Changing an antibody Fv against a Flectobacillus protein

The surface this antibody covers is a patch of beta strands and adjoining loops on a gliding motility-associated C-terminal domain-containing protein from Flectobacillus. The sequence shown may be just one domain of that protein. All structures here are computed, so read every effect on binding as a prediction, not a measurement.

Target: MNTFTPNEDGINDFWDLSDITTSFPNASVKLFNRWGNEVFNTNDYASNPFKGIIDDKEVKSSTYYYVIEIRKDWPTLTGYLTVIK

Starting Fv: VH: EVQLVESGGGVVQPGRSLRLSCAASGFTFSKYLMHWVRQAPGKGLEWVAVILSDGSSKYYADSVKGRFTISRDNSKSTLYLQMNNLRAEDTAVYYCARDLGEQKEPIGPLPGDFAYWGQGTLVTVSS VL: QSVLTQPPSVSAAPGQKVTISCSGSSSNIEAEEVSWYQQLPGTAPKLLIYDDDDRPSGIPDRFSGSKSGTSATLGITGLQTGDEADYYCGTFDFSLESNVFGGGTKLTVL

Backbone model:
Amino acid sequence: MNTFTPNEDGINDFWDLSDITTSFPNASVKLFNRWGNEVFNTNDYASNPFKGIIDDKEVKSSTYYYVIEIRKDWPTLTGYLTVIK
Amino acid sequence: EVQLVESGGGVVQPGRSLRLSCAASGFTFSKYLMHWVRQAPGKGLEWVAVILSDGSSKYYADSVKGRFTISRDNSKSTLYLQMNNLRAEDTAVYYCARDLGEQKEPIGPLPGDFAYWGQGTLVTVSS
Amino acid sequence: QSVLTQPPSVSAAPGQKVTISCSGSSSNIEAEEVSWYQQLPGTAPKLLIYDDDDRPSGIPDRFSGSKSGTSATLGITGLQTGDEADYYCGTFDFSLESNVFGGGTKLTVL
């Protein structure tokens, strides 16, 4: 389970995917809320990381479902991302 | 108006089976997560199971895994709970509950809120 | 025994304020939204608070929710005799992969 703390203290303020984005800068990254609404989507995660902000508002502590497509022919990576405020 | 009506409760001996139904009306049933929640007499609430809006995935409390099966028939707007190998500790009022919001993608397991409840149906497991 | 702990009972006079606590852990309250349910005697539960501090339509603003760390709190001001009920906190526990409720708190209005 991935967890980060977007409280602007300079520590774990964004979801770090550098282990993927260094080699695959165009990986598709999507997040879904508990009702399955897509709330975050980028193909340039290094420039546009998720910082716990949706529609210009800081989110409450919650868990999101992530879907990462590194390459078209590879298995999709899925799992949970937890935001702790 | 959202309505949920449970039925199928009764008195059964330990080891027997019972099937509960929940008839739903007043909303588009096929768009919502549905839950069973139970309450033993004089005790608190216990979540039992959830089924995704399209029926694709089902999740259970540890206390009922392997014995209970949640299912739904979206064409009949009906939720079911098949309860096998019943034990005395399964004695409870069983509530059907609907999530607060529509499920747009059938993903899980993610938490829901129990916004609408039926009146409950009593299951008594006794010799 | 629930992974969420509530006091078994609280009481206060009409017009007063009470708080009901719900103590959890990093695998539930700290990480997930908290909801609160009111169960009037002889009735099904009713959603009172969701997403830590939001009220569904029809719930008066004298009911409030808050969360800090691994604890959540339901506040009720301007107590009325009709508030006498059992109150449950609820959330998701990702370690159990399960929805969980507190054990419930009986509010008596004296």

Antibody residues carry H: for the heavy chain or L: for the light chain, and target residues have no prefix. Numbering runs sequentially along each chain and follows no antibody convention.

The target's strands present Phe32, Tyr65 and Tyr80, along with Ser62, Thr63, Thr82 and Ile84. One loop supplies Arg34, Trp35, Gly36 and Asn37, and another supplies Lys60 and Ser61. In the starting model, CDR-H3 lies across the first loop and the aromatic rings, CDR-L1 meets the stretch from Ser61 to Thr63, and acidic residues from both chains pair with Arg34 and Lys60. Each round alters the current lead, which at first is the starting Fv, and is judged against it.

Round 1. For glycine in place of L:Glu30, the predicted call is no difference. This CDR-L1 glutamate rests against Ile84 and makes a backbone hydrogen bond to Ser61, whereas glycine only grazes them. Nearby, L:Ala31 switches its backbone pairing from Ser62 to Thr63, L:Glu32 loses its hydrogen bond to Thr63, and L:Phe94 reaches Tyr80. Either the glutamate contributes little or the rearrangement makes up for it. The current lead stays.

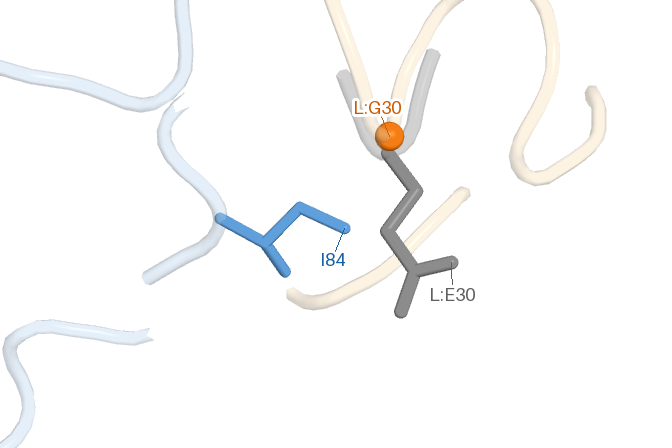
Glycine in place of L:Glu30 near Ile84, with the old side chain gray, the new one orange and target residues blue, as in all close-ups. Here and below, any dashes link polar atoms that lie close in one sampled model; the text goes by what most predictions agree on, which may be fewer bonds.

Round 2. Phenylalanine in place of L:Ala31, together with alanine in place of L:Glu33, is annotated as affinity-reducing in the prediction. In the current lead, L:Ala31 pairs its backbone with Ser62, while L:Glu33 hydrogen-bonds to that serine and forms a salt bridge with Arg34. The variant cannot be placed reliably on the target, so its contacts are unknown. Losing the charge pair could be costly, as could fitting a ring beside a backbone contact, but the effects cannot be separated. Neither change is kept.

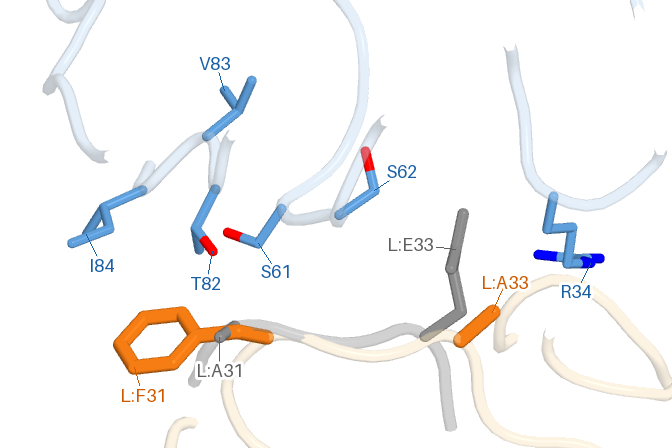
Phenylalanine in place of L:Ala31 and alanine in place of L:Glu33, with Arg34, Ser61, Ser62, Thr82, Val83 and Ile84.

Round 3. As a variant of the current lead, leucine in place of H:Pro111 is predicted to be a stronger binder. Both side chains lie against Arg34 from CDR-H3. Elsewhere, H:Glu105 gains a backbone hydrogen bond with Gly36, while H:Pro109 comes off Tyr80 and the bonds from L:Ala31 to Ser62 and L:Glu32 to Thr63 disappear. Proline restricts the backbone, so removing it may let the loop settle more favorably, though the contacts alone show no clear reason for the gain. The leucine is carried forward.

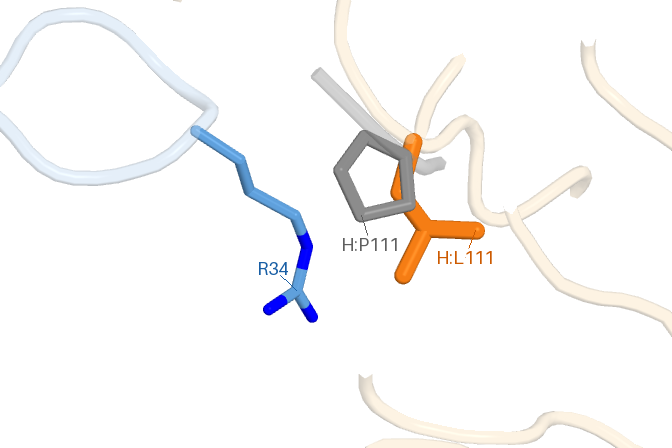
Leucine in place of H:Pro111, beside Arg34.

Round 4. Phenylalanine in place of H:Glu102 probably leaves the Fv binding less tightly in the model. The glutamate only skims Trp35 and Asn37, and no dependable pose emerges with phenylalanine. The contacts do not explain the loss, although a large nonpolar ring may be poorly suited to a position that sits mostly clear of the target. Glutamate is retained.

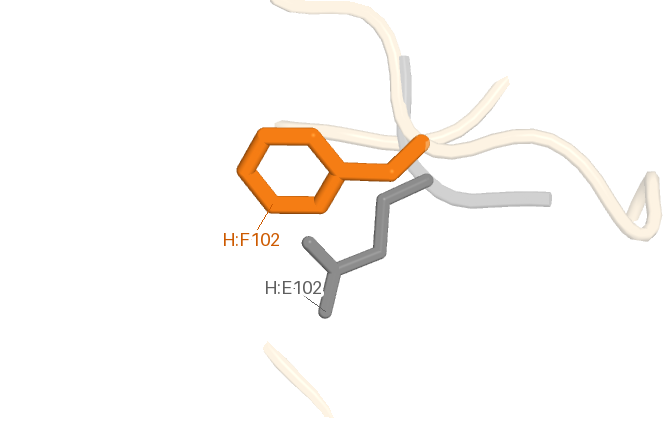
Phenylalanine in place of H:Glu102, with no target residue near enough to draw.

Round 5. It seems from the prediction that the variant with phenylalanine in place of H:Lys104 and serine in place of H:Asp113 binds far less strongly than the current lead. The lysine pairs its backbone with Trp35 and leans on Asn37, and the aspartate forms a salt bridge with Arg34. Both changes therefore disturb the grip on the same target loop, and the variant's placement is uncertain. Serine cannot supply the lost negative charge, which is a plausible cause, but the phenylalanine may share the blame. Both are dropped.

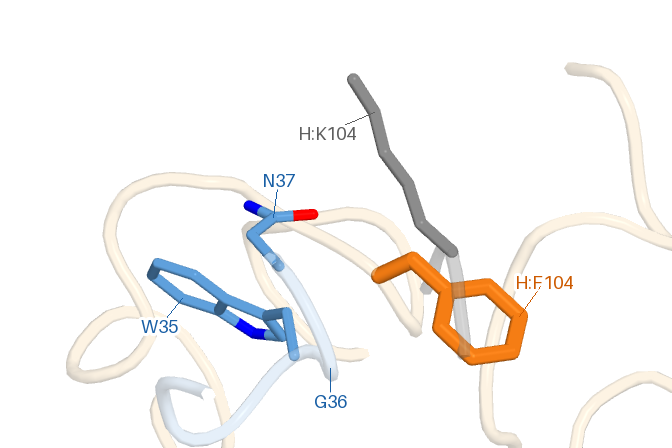
Phenylalanine in place of H:Lys104, with the variant laid onto the earlier design's pose beside Trp35, Gly36 and Asn37.

Round 6. For serine in place of H:Glu105 with valine in place of H:Gly108, the computed call is worse. H:Glu105 lies against Phe32 and Gly36 and shares a backbone hydrogen bond with the latter, while H:Gly108 just brushes Tyr80. The model finds no trustworthy arrangement for the variant. Serine offers less surface for packing, and branched valine disfavors backbone shapes that glycine adopts easily, so either might unsettle the loop. The current lead stands.

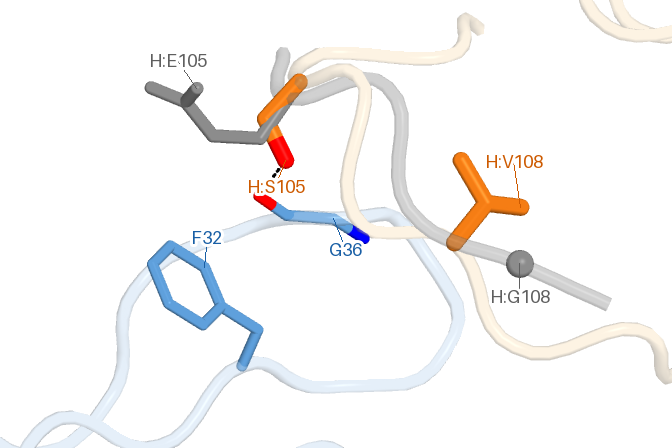
Serine in place of H:Glu105 and valine in place of H:Gly108, with Phe32 and Gly36.

Round 7. The predicted annotation for arginine in place of L:Ala31 is affinity-enhancing. By now the alanine holds Thr63 through backbone hydrogen bonds. Arginine preserves these, extends along Met1 and Thr82, and hydrogen-bonds to Thr82, although H:Ile107 slips off Phe32. The likely advantage is reach: a long, flexible side chain with a hydrogen-bonding tip can engage polar strand residues beyond the range of a methyl group. The arginine joins the current lead.

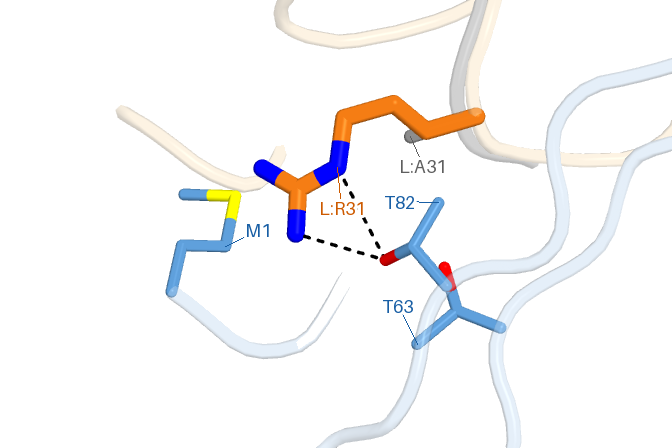
Arginine in place of L:Ala31, with Met1, Thr63 and Thr82.

Round 8. As a variant of the current lead, serine in place of H:Gly101 with tyrosine in place of L:Arg31 is expected to be a much weaker binder. The glycine has only fleeting contact with Trp35, whereas the arginine engages Met1, Thr63 and Thr82. No convincing complex is obtained for the variant. A rigid ring may be unable to follow arginine's path to Thr82, but the serine's share in the loss is unknown. Neither change goes forward.

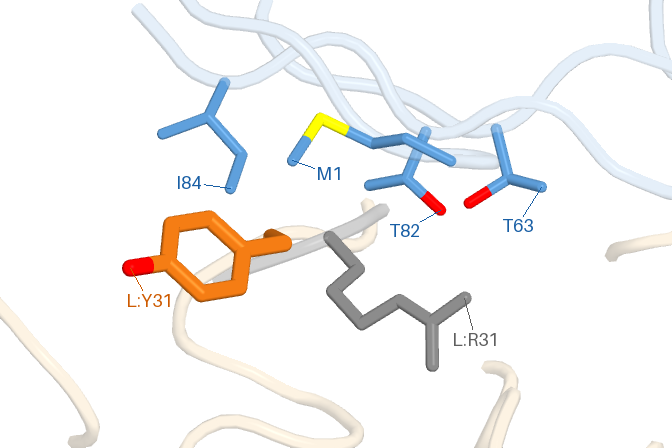
Tyrosine in place of L:Arg31, with Met1, Thr63, Thr82 and Ile84.

Round 9. Lysine in place of H:Gly101 and leucine in place of H:Gln103 probably leave the Fv binding more tightly, according to the model. Both original residues sit at the fringe of Trp35. The lysine now packs against that ring, despite bringing its positive charge near Arg34, while the leucine only grazes Arg34, Trp35 and Gly36. L:Tyr50 also meets Trp35, but H:Asp99 and H:Lys104 lose their hydrogen bonds to it, and H:Lys104 leaves Asn37. Better nonpolar cover of the tryptophan may outweigh these costs. Both changes are kept, with neither credited alone.

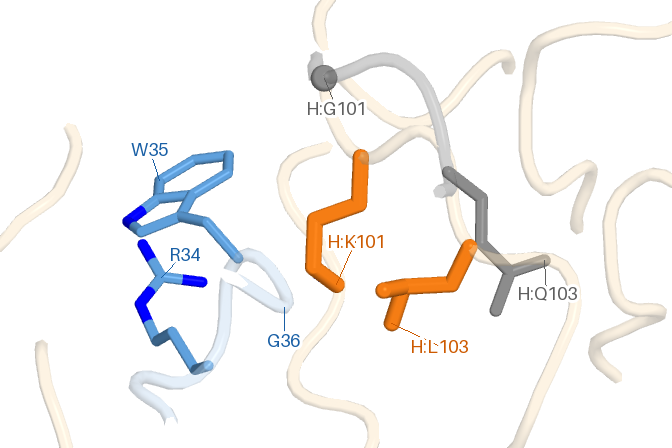
Lysine in place of H:Gly101 and leucine in place of H:Gln103, with the old binder laid onto the new pose beside Arg34, Trp35 and Gly36.

Round 10. The variant with alanine in place of H:Leu111 and valine in place of L:Glu32 seems, as modeled, to bind more strongly than the current lead. Position H:111 trades packing against Arg34 for a backbone hydrogen bond to it. At L:32, both the old and new side chains make only marginal contact. H:Leu110 gains packing on Thr63 and Tyr80, and L:Glu33 on Arg34. A smaller residue that still avoids proline's constraint may let the loop sit closer, though the valine could also contribute. The pair is carried forward.

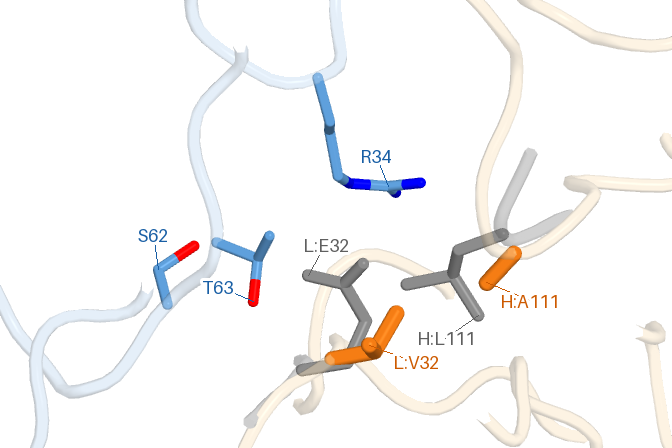
Alanine in place of H:Leu111 and valine in place of L:Glu32, with Arg34, Ser62 and Thr63.

Round 11. For lysine in place of H:Glu105 with glutamate in place of L:Asp54, the predicted call is no difference. Although both positions touch the target in the starting model, neither has a lasting contact in the current lead or the variant. That may be why even a charge reversal is tolerated. L:Asp51 loses a hydrogen bond to Trp35 without evident cost. The current lead is unchanged.

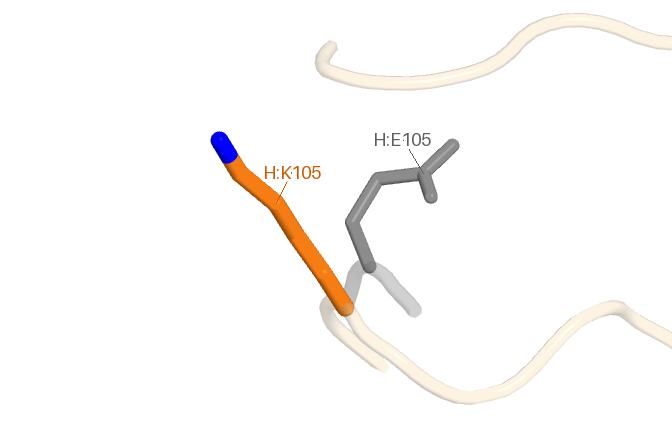
Lysine in place of H:Glu105, with no target residue within drawing range.

Round 12. Threonine in place of H:Leu100 is annotated as affinity-reducing by the model. Leucine packs against Trp35, which the shorter, more polar threonine hardly reaches. L:Tyr50 also leaves the ring, and H:Ala111 loses its bond to Arg34. In exchange, H:Leu103 meets Trp35, H:Lys104 recovers its contacts with Trp35 and Asn37, and H:Lys101 moves away from the like charge of Arg34. In this setting the exchange apparently falls short, and leucine stays.

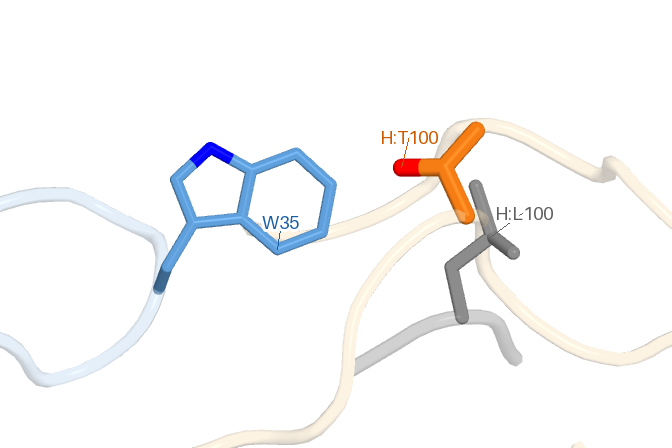
Threonine in place of H:Leu100, beside Trp35.

Round 13. As a variant of the current lead, isoleucine in place of H:Leu110 with threonine in place of L:Asp51 is computed to be a far weaker binder. The leucine nestles among Thr63, Tyr65 and Tyr80, with a backbone hydrogen bond to Tyr65. Isoleucine loses Tyr65 and touches Arg34 instead. In CDR-L2, threonine keeps the backbone bond to Lys60 but gives up the aspartate's salt bridge with Arg34 and its hold on Trp35. H:Leu100 and L:Tyr50 also leave Trp35, while H:Leu103 and H:Lys104 engage it. Either the altered branching or the missing charge could explain the decline, and both changes are discarded.

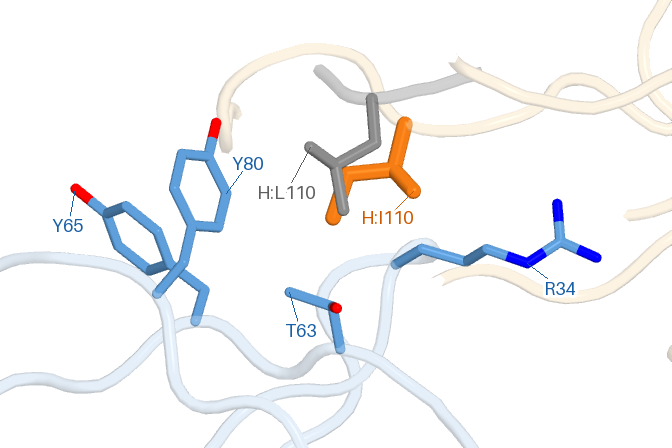
Isoleucine in place of H:Leu110, with Arg34, Thr63, Tyr65 and Tyr80.

Round 14. Glycine in place of H:Lys101 and alanine in place of L:Arg31 probably leave the modeled Fv binding much less tightly. Both restore starting residues. Glycine gives up the lysine's packing on Trp35. Alanine keeps the backbone bonds to Thr63 but loses the hydrogen bonds that arginine now makes to Thr3 and Thr82. L:Tyr50 and L:Asp51 also loosen their hold on Trp35, and new contacts from H:Leu103, H:Lys104 and L:Glu33 apparently cannot compensate. The current lead keeps both long side chains.

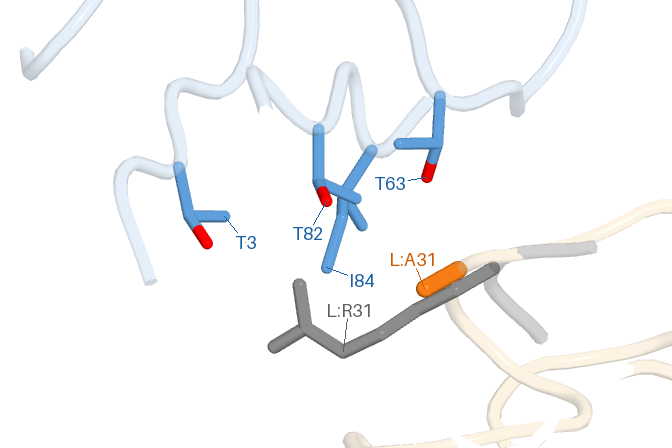
Alanine in place of L:Arg31, with Thr3, Thr63, Thr82 and Ile84.

Round 15. It seems from the prediction that the variant with threonine in place of H:Leu100 and leucine in place of H:Ile107 binds more strongly than the current lead. Much as in round 12, threonine withdraws from Trp35, L:Tyr50 leaves it, and H:Leu103 and H:Lys104 engage it. This time H:Asp99 packs there too. Since threonine alone is unfavorable on this same lead, the leucine at H:107 appears to tip the balance, at least alongside threonine. It touches Phe32 and Tyr65 just as isoleucine does, so a better fit against those rings is only an inference. Both changes are kept.

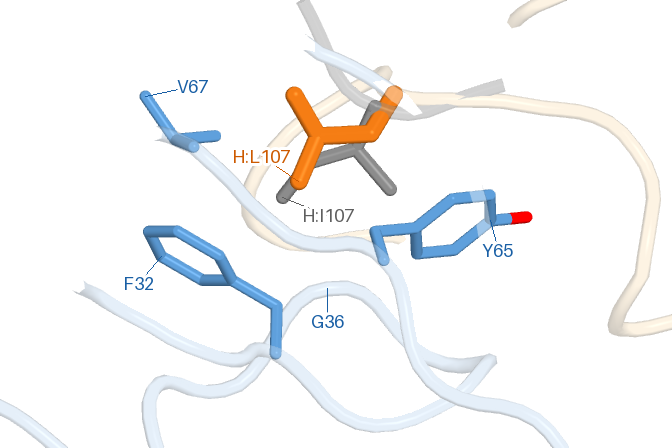
Leucine in place of H:Ile107, with Phe32, Gly36, Tyr65 and Val67.

Round 16. For alanine in place of L:Arg31, now on its own, the computed call is far worse. The backbone bonds to Thr63 survive, but the hydrogen bonds to Thr3 and Thr82 and the packing on Thr82 vanish. H:Asp99, H:Ala111 and H:Asp113 also lose their packing on Trp35. This isolates the arginine's contribution and suggests that its side chain helps position the whole Fv. Arginine stays.

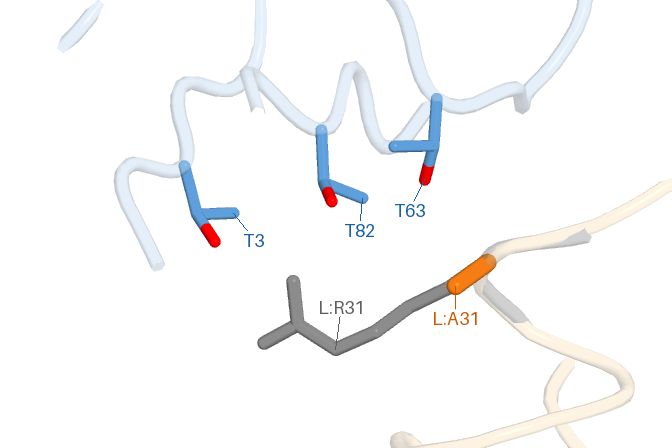
Alanine in place of L:Arg31, with Thr3, Thr63 and Thr82.

Round 17. The predicted annotation for leucine in place of L:Glu30 is affinity-neutral. Either side chain rests against Ile84, and making the contact more hydrophobic brings no evident benefit. With glycine also tolerated in round 1, this position appears to ask little of its side chain. Glutamate is retained.

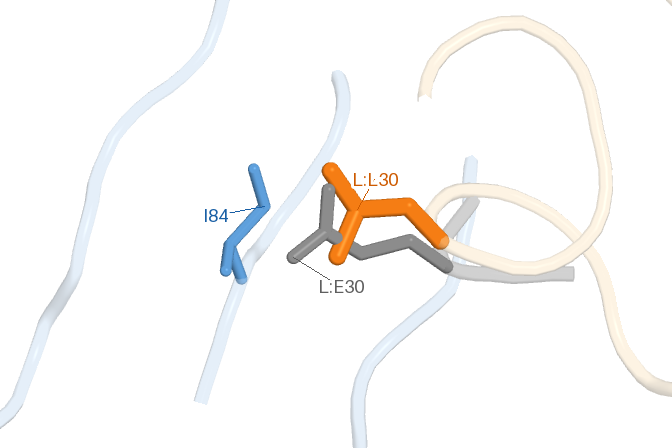
Leucine in place of L:Glu30, beside Ile84.

The best design overall is the one from round 15, which is predicted to bind far better than the starting Fv and has a confidently modeled interface. It differs from the start by H:Thr100, H:Lys101, H:Leu103, H:Leu107, H:Ala111, L:Arg31 and L:Val32.

Final Fv: VH: EVQLVESGGGVVQPGRSLRLSCAASGFTFSKYLMHWVRQAPGKGLEWVAVILSDGSSKYYADSVKGRFTISRDNSKSTLYLQMNNLRAEDTAVYYCARDTKELKEPLGPLAGDFAYWGQGTLVTVSS VL: QSVLTQPPSVSAAPGQKVTISCSGSSSNIERVEVSWYQQLPGTAPKLLIYDDDDRPSGIPDRFSGSKSGTSATLGITGLQTGDEADYYCGTFDFSLESNVFGGGTKLTVL

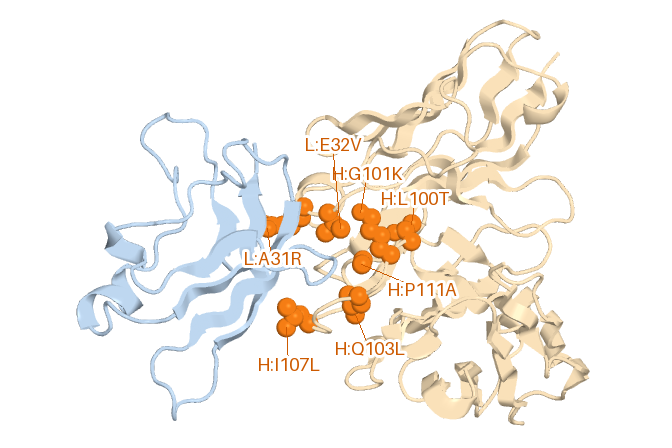
The whole final complex, with the target pale blue, the binder pale orange and side chains that differ from the start shown as orange spheres.

Against this target, the predictions most clearly favor arginine at L:31, where the backbone pairs with Thr63 and the long side chain hydrogen-bonds to Thr3 and Thr82. They also favor acidic partners for Arg34, supplied by H:Asp113, L:Glu33 and L:Asp51, although each is only replaced alongside another change. L:Asp52 provides a similar partner for Lys60.

The aromatic residues appear to want close nonpolar cover. Trp35 receives it from H:Lys101, H:Leu103 and small H:Ala111, while the backbones of H:Lys104 and H:Glu105 bond to Trp35 and Gly36. Leucine is favored at H:107 against Phe32 and Tyr65, and the leucine at H:110 fits among Thr63, Tyr65 and Tyr80. L:30 offers room for variation.

The predictions argue against alanine at L:31, proline at H:111, phenylalanine at H:102, and threonine at H:100 without the accompanying leucine at H:107. On the less certain evidence of paired changes, they also discourage aromatic rings at L:31 or H:104, beta-branched residues at H:108 or H:110, and removing the negative charges around Arg34.